Changing a minibinder against a DUF3010 family protein

The target is a DUF3010 family protein from the Rhizobium/Agrobacterium group.

Target sequence: MRVCGVDIKSKEAIVVICEPSSGAANVVEASTKRIKLDDGADGPALKSMKMAIDSYLHEQNIDVVVIKERATGAMGASGVTFKIEALFQMSHNDVVLVHGNTLRKFTKKNVAGAPAGLNAYQKDAFTSAAWLLNEKGLL

Starting binder sequence: NDAALEWAFQAKEFLRKNKNKSNTFKIVLRSVRYRIRELERAEKNGEATRSDKKALRYLKKIYREAEQ

Backbone model:
Amino acid sequence: MRVCGVDIKSKEAIVVICEPSSGAANVVEASTKRIKLDDGADGPALKSMKMAIDSYLHEQNIDVVVIKERATGAMGASGVTFKIEALFQMSHNDVVLVHGNTLRKFTKKNVAGAPAGLNAYQKDAFTSAAWLLNEKGLL
Amino acid sequence: NDAALEWAFQAKEFLRKNKNKSNTFKIVLRSVRYRIRELERAEKNGEATRSDKKALRYLKKIYREAEQ
Repeated sequence: MRVCGVDIKSKEAIVVICEPSSGAANVVEASTKRIKLDDGADGPALKSMKMAIDSYLHEQNIDVVVIKERATGAMGASGVTFKIEALFQMSHNDVVLVHGNTLRKFTKKNVAGAPAGLNAYQKDAFTSAAWLLNEKGLL
Repeated sequence: NDAALEWAFQAKEFLRKNKNKSNTFKIVLRSVRYRIRELERAEKNGEATRSDKKALRYLKKIYREAEQ
């Protein structure tokens, strides 16, 4: 089972691919770490990003996408981030949303941090993917 | 199979219209290269359909033109 964890910030989706190996969530090495929305955030930019997302998820043989839920309200995420979320949801993949509180509880119970060599900005995307693998009993 | 040709057509139009080397352009172009490798393997193994062979020729042309 190959899971793509997604953390959407500003105008980009940070992506980390995980699969279970030896009781741990192993990061699958990929050349793409970020999928970025083109300038303008207009219809053409969304179509371009959709094409890139669909191509990437297919190329990488992703079974499930896990997206960290973003806050709404005065201190919440911009409307653009929800448009990006929708692009993943419109793909052929099953998409699971995970609340930040759930990830925080998961991290506390599973003291093991991100694998060596993972960039700090990838942490939440990794944790989202690892959480789903754990929920399915694969870790 | 019409899905392979349809994707190849969409990739051609996207790469033709997006001459800037944006992040999305690079992702799609890499996916074209990956697809070419998979189709070449299928053809070598005798597993390529007629649509796969058409898509392969089309994708090779697209990739060559996009690298210029």

All structures and binding outcomes here are a model's predictions, not measurements.

Q: Y34, on the binder's second helix, rests against the target's E59. What happens if Y34F removes its hydroxyl?

A: Predicted binding is about the same, so the starting design remains the incumbent. F34 still lies against E59, which suggests that the hydroxyl adds little at this stage.

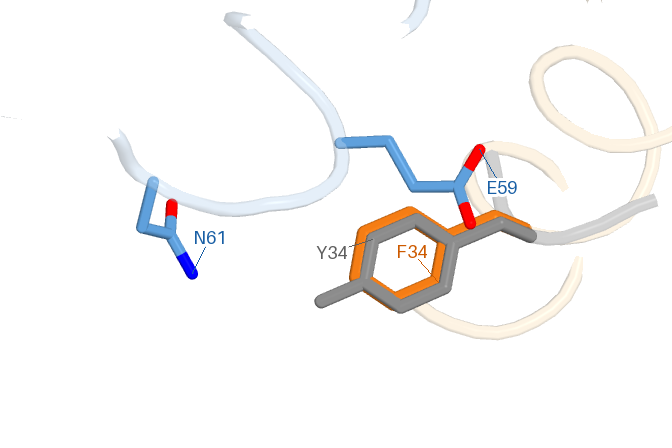
Y34F near the target's E59 and N61, with the old side chain gray, the new one orange and target residues blue. The close-ups each come from a single predicted structure, whose polar contacts are dashed; the description keeps to bonds found in a majority of the models.

Q: Also on the second helix, the binder's N23 hydrogen-bonds to the backbone of the target's strand residues R34 and K36, and touches I35 and K36. How does N23W fare?

A: The candidate scores far below the incumbent and is dropped. The model cannot place it on the target with confidence. Asparagine's compact amide can both donate and accept hydrogen bonds along a strand edge, a pairing that a bulky indole probably cannot reproduce.

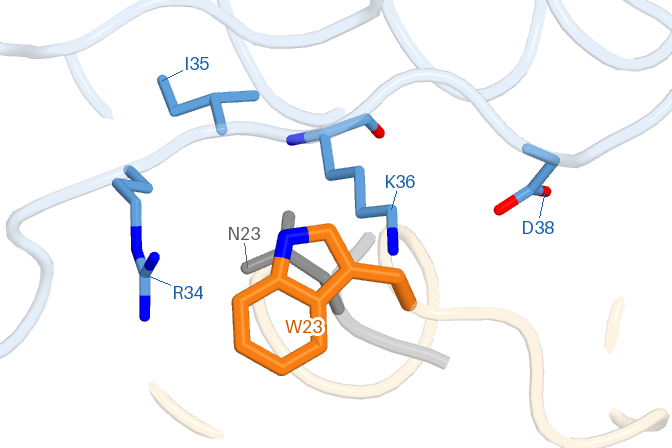
N23W beside the target's R34, I35, K36 and D38.

Q: Q10, on the binder's first helix, leans on the target's M51. Does the negative charge of Q10E matter?

A: The predicted effect is neutral, and Q10 stays. E10 meets M51 too, so the contact likely depends on the carbon stem that glutamine and glutamate share.

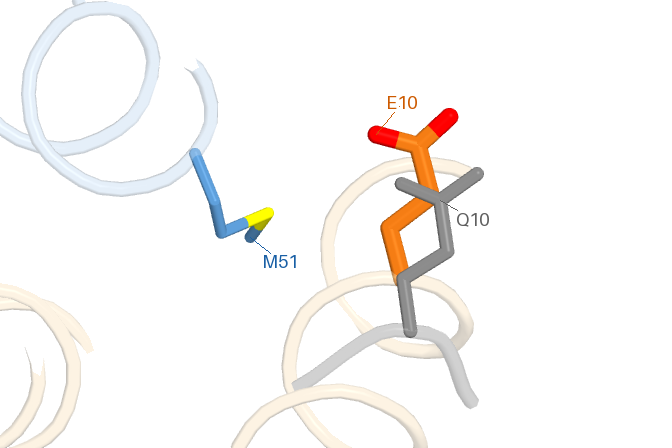
Q10E next to the target's M51.

Q: Y34L takes away the aromatic ring that the binder sets against the target's E59. What follows?

A: This candidate scores level with the incumbent and is not adopted. L34 keeps the E59 contact, while the binder's T24 loses a hydrogen bond to the target's D38. With phenylalanine and leucine both tolerated, a reasonably large nonpolar surface seems sufficient here.

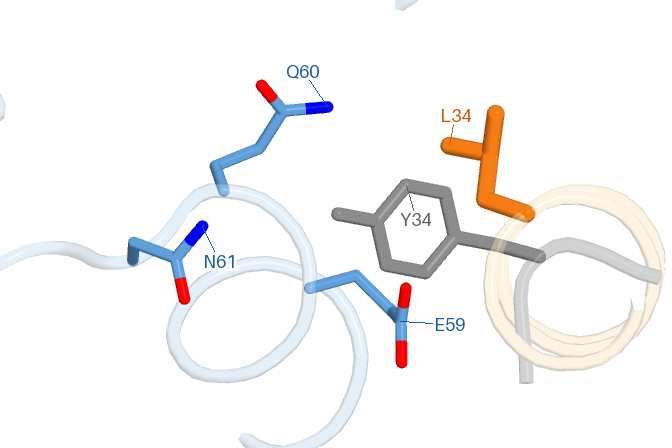
Y34L with the target's E59, Q60 and N61.

Q: W7, on the binder's first helix, lies against the target's M51 and hydrogen-bonds to S55. What does the flexible side chain of W7M do?

A: Predicted binding is essentially unchanged, and W7 is retained. Yet M7 makes no lasting contact with the target. The contacts do not explain why that loss costs so little.

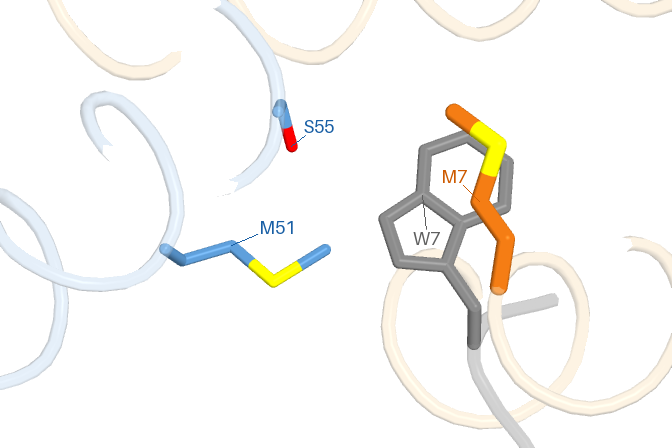
W7M near the target's M51 and S55.

Q: N23G strips away the binder side chain that bonds to the backbone of the target's R34 and K36. How does the design respond?

A: It is far less likely to bind, by the model, and is discarded. No reliable bound arrangement emerges. Since a larger and a smaller residue both do badly, the amide's hydrogen bonds probably anchor the binder, though glycine may also loosen the helix.

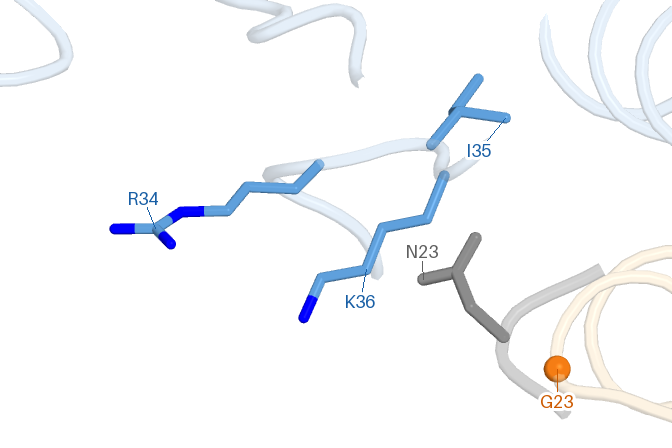
N23G opposite the target's R34, I35 and K36.

Q: E67, at the end of the binder's third helix, has no regular contact with the target. What comes of E67T?

A: Predicted binding is stronger, and this candidate becomes the incumbent. T67 does not engage the target either. The change removes a negative charge and may affect the binder itself, but the contacts offer no explanation.

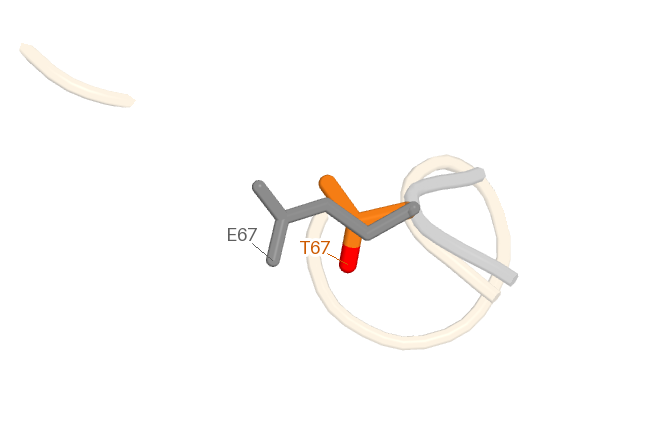
E67T, with no target residue close enough to draw.

Q: In this incumbent, the binder's W7 touches the target's M51 and S55 and hydrogen-bonds to the latter. What about the small, polar replacement W7T?

A: The predicted effect is strongly negative, so W7 stays. T7 has no stable hold on the target, and the binder's S31 loses its hydrogen bond to the target's E59. Lost contact cannot be the whole story, because methionine also lacked contacts. Perhaps a short, branched residue supports the helix and its surroundings less well.

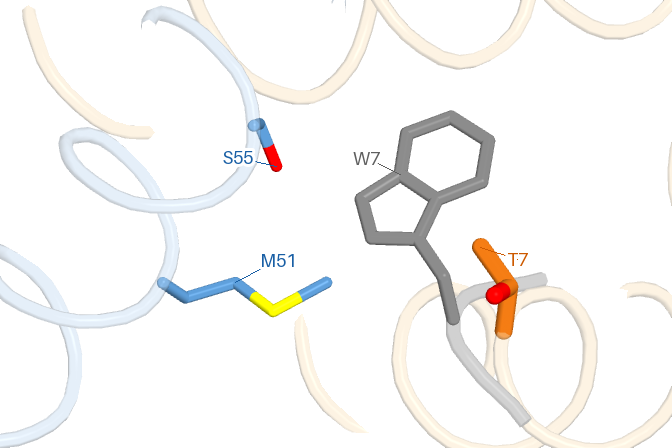
W7T across from the target's M51 and S55.

Q: V28, on the binder's second helix, sits against the target's M51 and A52. How does the longer side chain of V28M do?

A: It scores about even with the incumbent and is set aside. M28 touches M51 but not A52. The binder's R35 gains contact with the target's H58, while the binder's W7 loses its bond to S55 and its T24 leaves S48. These shifts may roughly cancel.

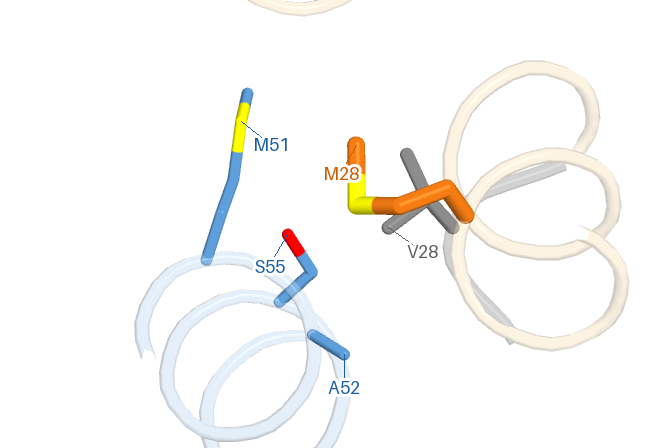
V28M among the target's M51, A52 and S55.

Q: R16, on the binder's first helix, makes no consistent target contact. What is the effect of R16K?

A: The candidate is expected to bind about as well, and R16 is kept. K16 preserves the positive charge and likewise stays off the target, so the interface probably sees little difference.

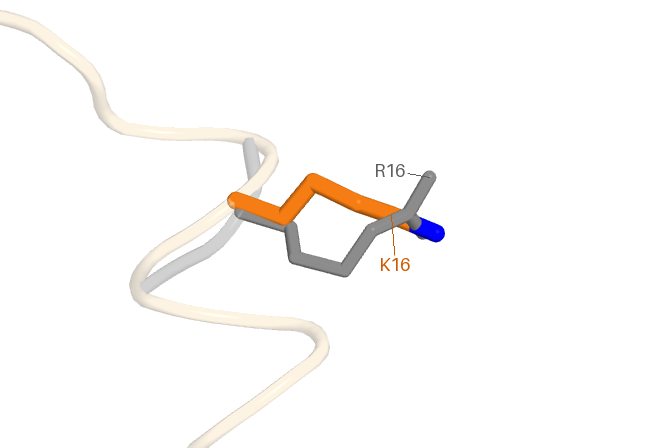
R16K, with no target residue near enough to show.

Q: T24, on the binder's second helix, nestles against the target's S48 and A52. What if T24Y puts a ring there?

A: Predicted binding is much weaker, and the change is rejected. The model finds no convincing way to dock this candidate. Threonine lies close to small residues on the target's helix, and tyrosine probably needs more room than that space allows.

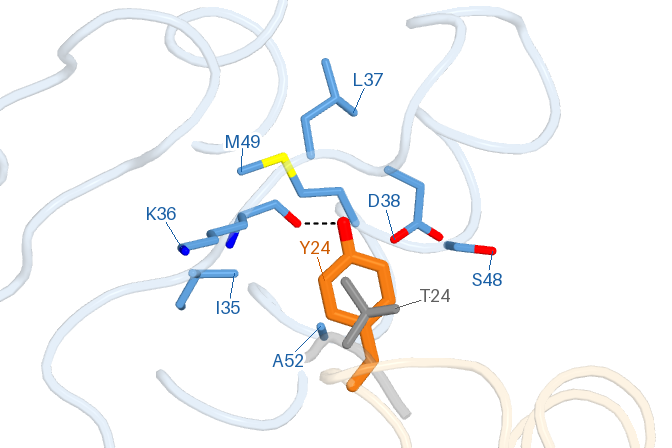
T24Y with the target's I35, K36, L37, D38, S48, M49 and A52.

Q: W7Y swaps one aromatic residue for another where the binder touches the target's M51 and S55 and hydrogen-bonds to S55. Where does it land?

A: Far above the incumbent, which it replaces with T67 carried along. Y7 keeps the M51 contact and the S55 hydrogen bond. The binder's R30 now lies against the target's E59 and forms a salt bridge with it, and the binder's R35 meets H58. Hydrogen bonds from R30 to the target's T32 and from the binder's S31 to E59 disappear. The slimmer ring may let the binder settle into a more favorable position.

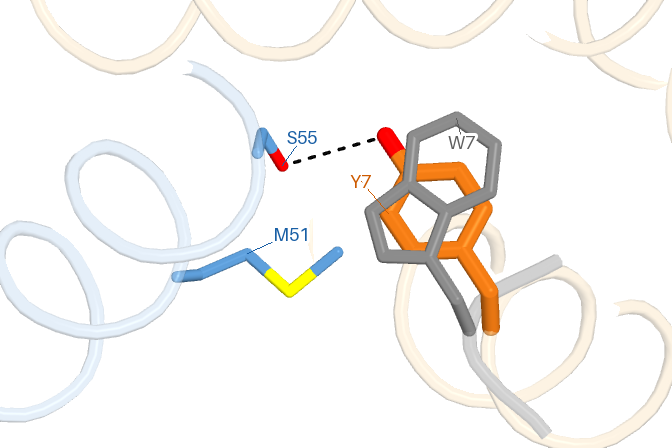
W7Y beside the target's M51 and S55.

Q: F25 is on the binder's second helix but has no persistent contact with the target. What does trading its ring for a charge, F25R, bring?

A: The candidate is expected to be a stronger binder and takes over as incumbent. R25 also stays clear of the target, so contacts do not account for the gain. Arginine may simply suit this part of the binder's own structure better.

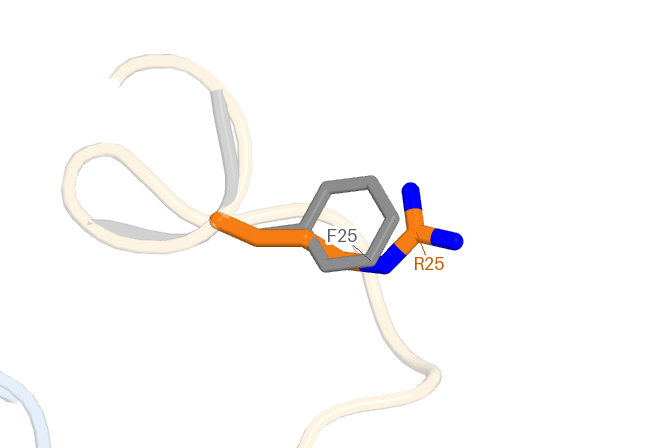
F25R, with no target residue within drawing range.

Q: The binder's S31, on the second helix, now touches the target's S55 and hydrogen-bonds to its backbone. What happens when S31G removes the side chain?

A: The predicted effect is positive, and G31 joins T67, Y7 and R25 in the incumbent. Glycine only grazes S55, but the binder's Y7 now presses against that residue and its I27 reaches the target's Y56. Removing the side chain plausibly lets the helices fit more closely, outweighing the lost bond.

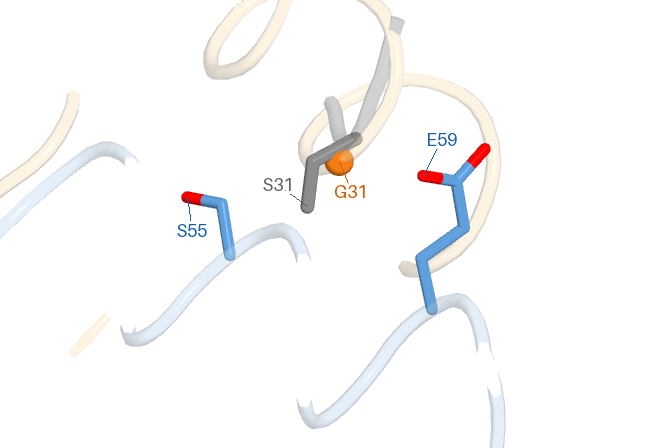
S31G facing the target's S55 and E59.

Q: The binder's Y7 rests on the target's M51 and S55, with a hydrogen bond to S55. How does the long, charged side chain of Y7R compare?

A: It scores far below the incumbent, and Y7 remains. R7 merely brushes M51 and H58, although the binder's R30 gains a hydrogen bond to the backbone of the target's S31. Length alone seems insufficient, given that methionine was tolerated earlier, and a charge may sit poorly beside the nonpolar M51.

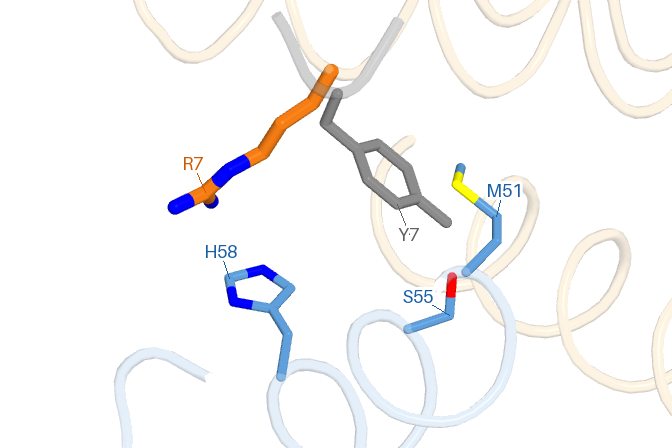
Y7R near the target's M51, S55 and H58.

Q: R35, on the binder's second helix, both touches and hydrogen-bonds to the target's H58. What does the nonpolar change R35I do?

A: By the model, this candidate is much less likely to bind, so R35 is kept. I35 on the binder still touches H58 but cannot form the side-chain hydrogen bond, and the binder's Y7 no longer presses on S55. Arginine's reach and polar tip probably both matter here.

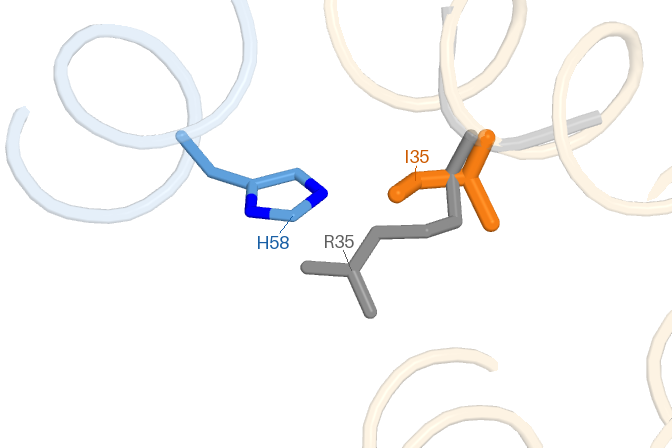
R35I next to the target's H58.

Q: The binder's T24 now hydrogen-bonds to the target's D38 as well as touching S48 and A52. What is the result of shrinking it with T24A?

A: Predicted binding holds about steady, and the incumbent keeps T24. A24 retains only the S48 contact. Taken with the tyrosine result, this suggests that staying small matters more than bonding to D38.

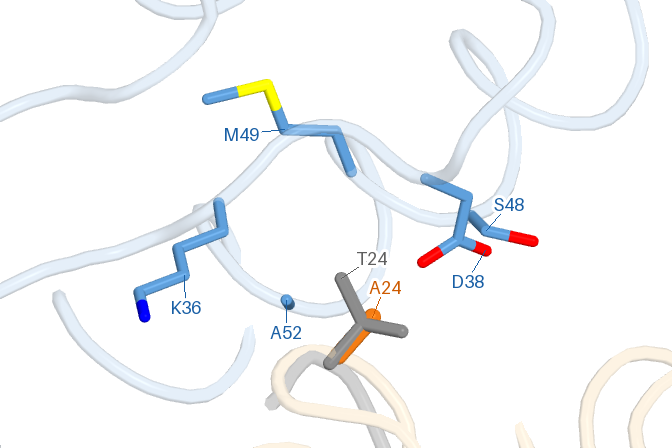
T24A with the target's K36, D38, S48, M49 and A52.

The best design overall carries W7Y, F25R, S31G and E67T. It is expected to be a far stronger binder than the start, and the model is confident in its interface.

Final binder sequence: NDAALEYAFQAKEFLRKNKNKSNTRKIVLRGVRYRIRELERAEKNGEATRSDKKALRYLKKIYREATQ

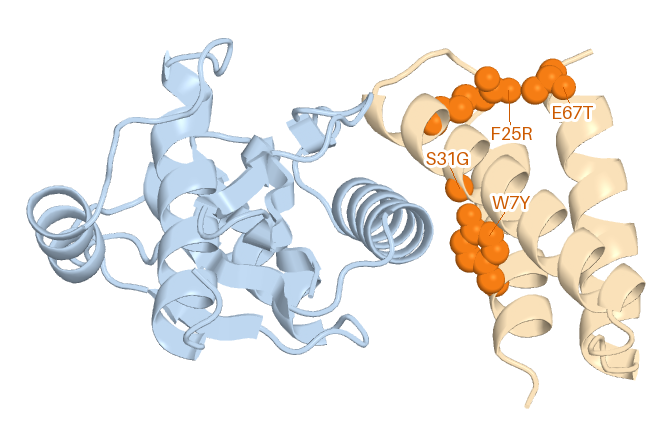
The final complex, with the target pale blue, the binder pale orange and side chains that differ from the start as orange spheres.

For this target, the predictions favor asparagine at binder position 23 to pair with the strand backbone at R34 and K36, tyrosine at 7 to meet M51 and S55, and arginine at 35 to bond with H58. They favor little bulk close to the target's helix, with threonine or alanine at 24 and glycine at 31. Binder positions 10, 28 and 34 tolerate the substitutes tried, while the gains from R25 and T67 arise without direct contact.

Other binder residues complete the modelled interface, though no candidate tests them. F14 covers the target's S48 and M51, and I27 fits among its T32, I35, A52 and Y56. R30 forms a salt bridge with the target's E59, and E38 hydrogen-bonds to its H58.

The predictions argue against tryptophan or glycine at binder position 23, a large ring at 24, threonine or arginine at 7, and a nonpolar residue such as isoleucine at 35.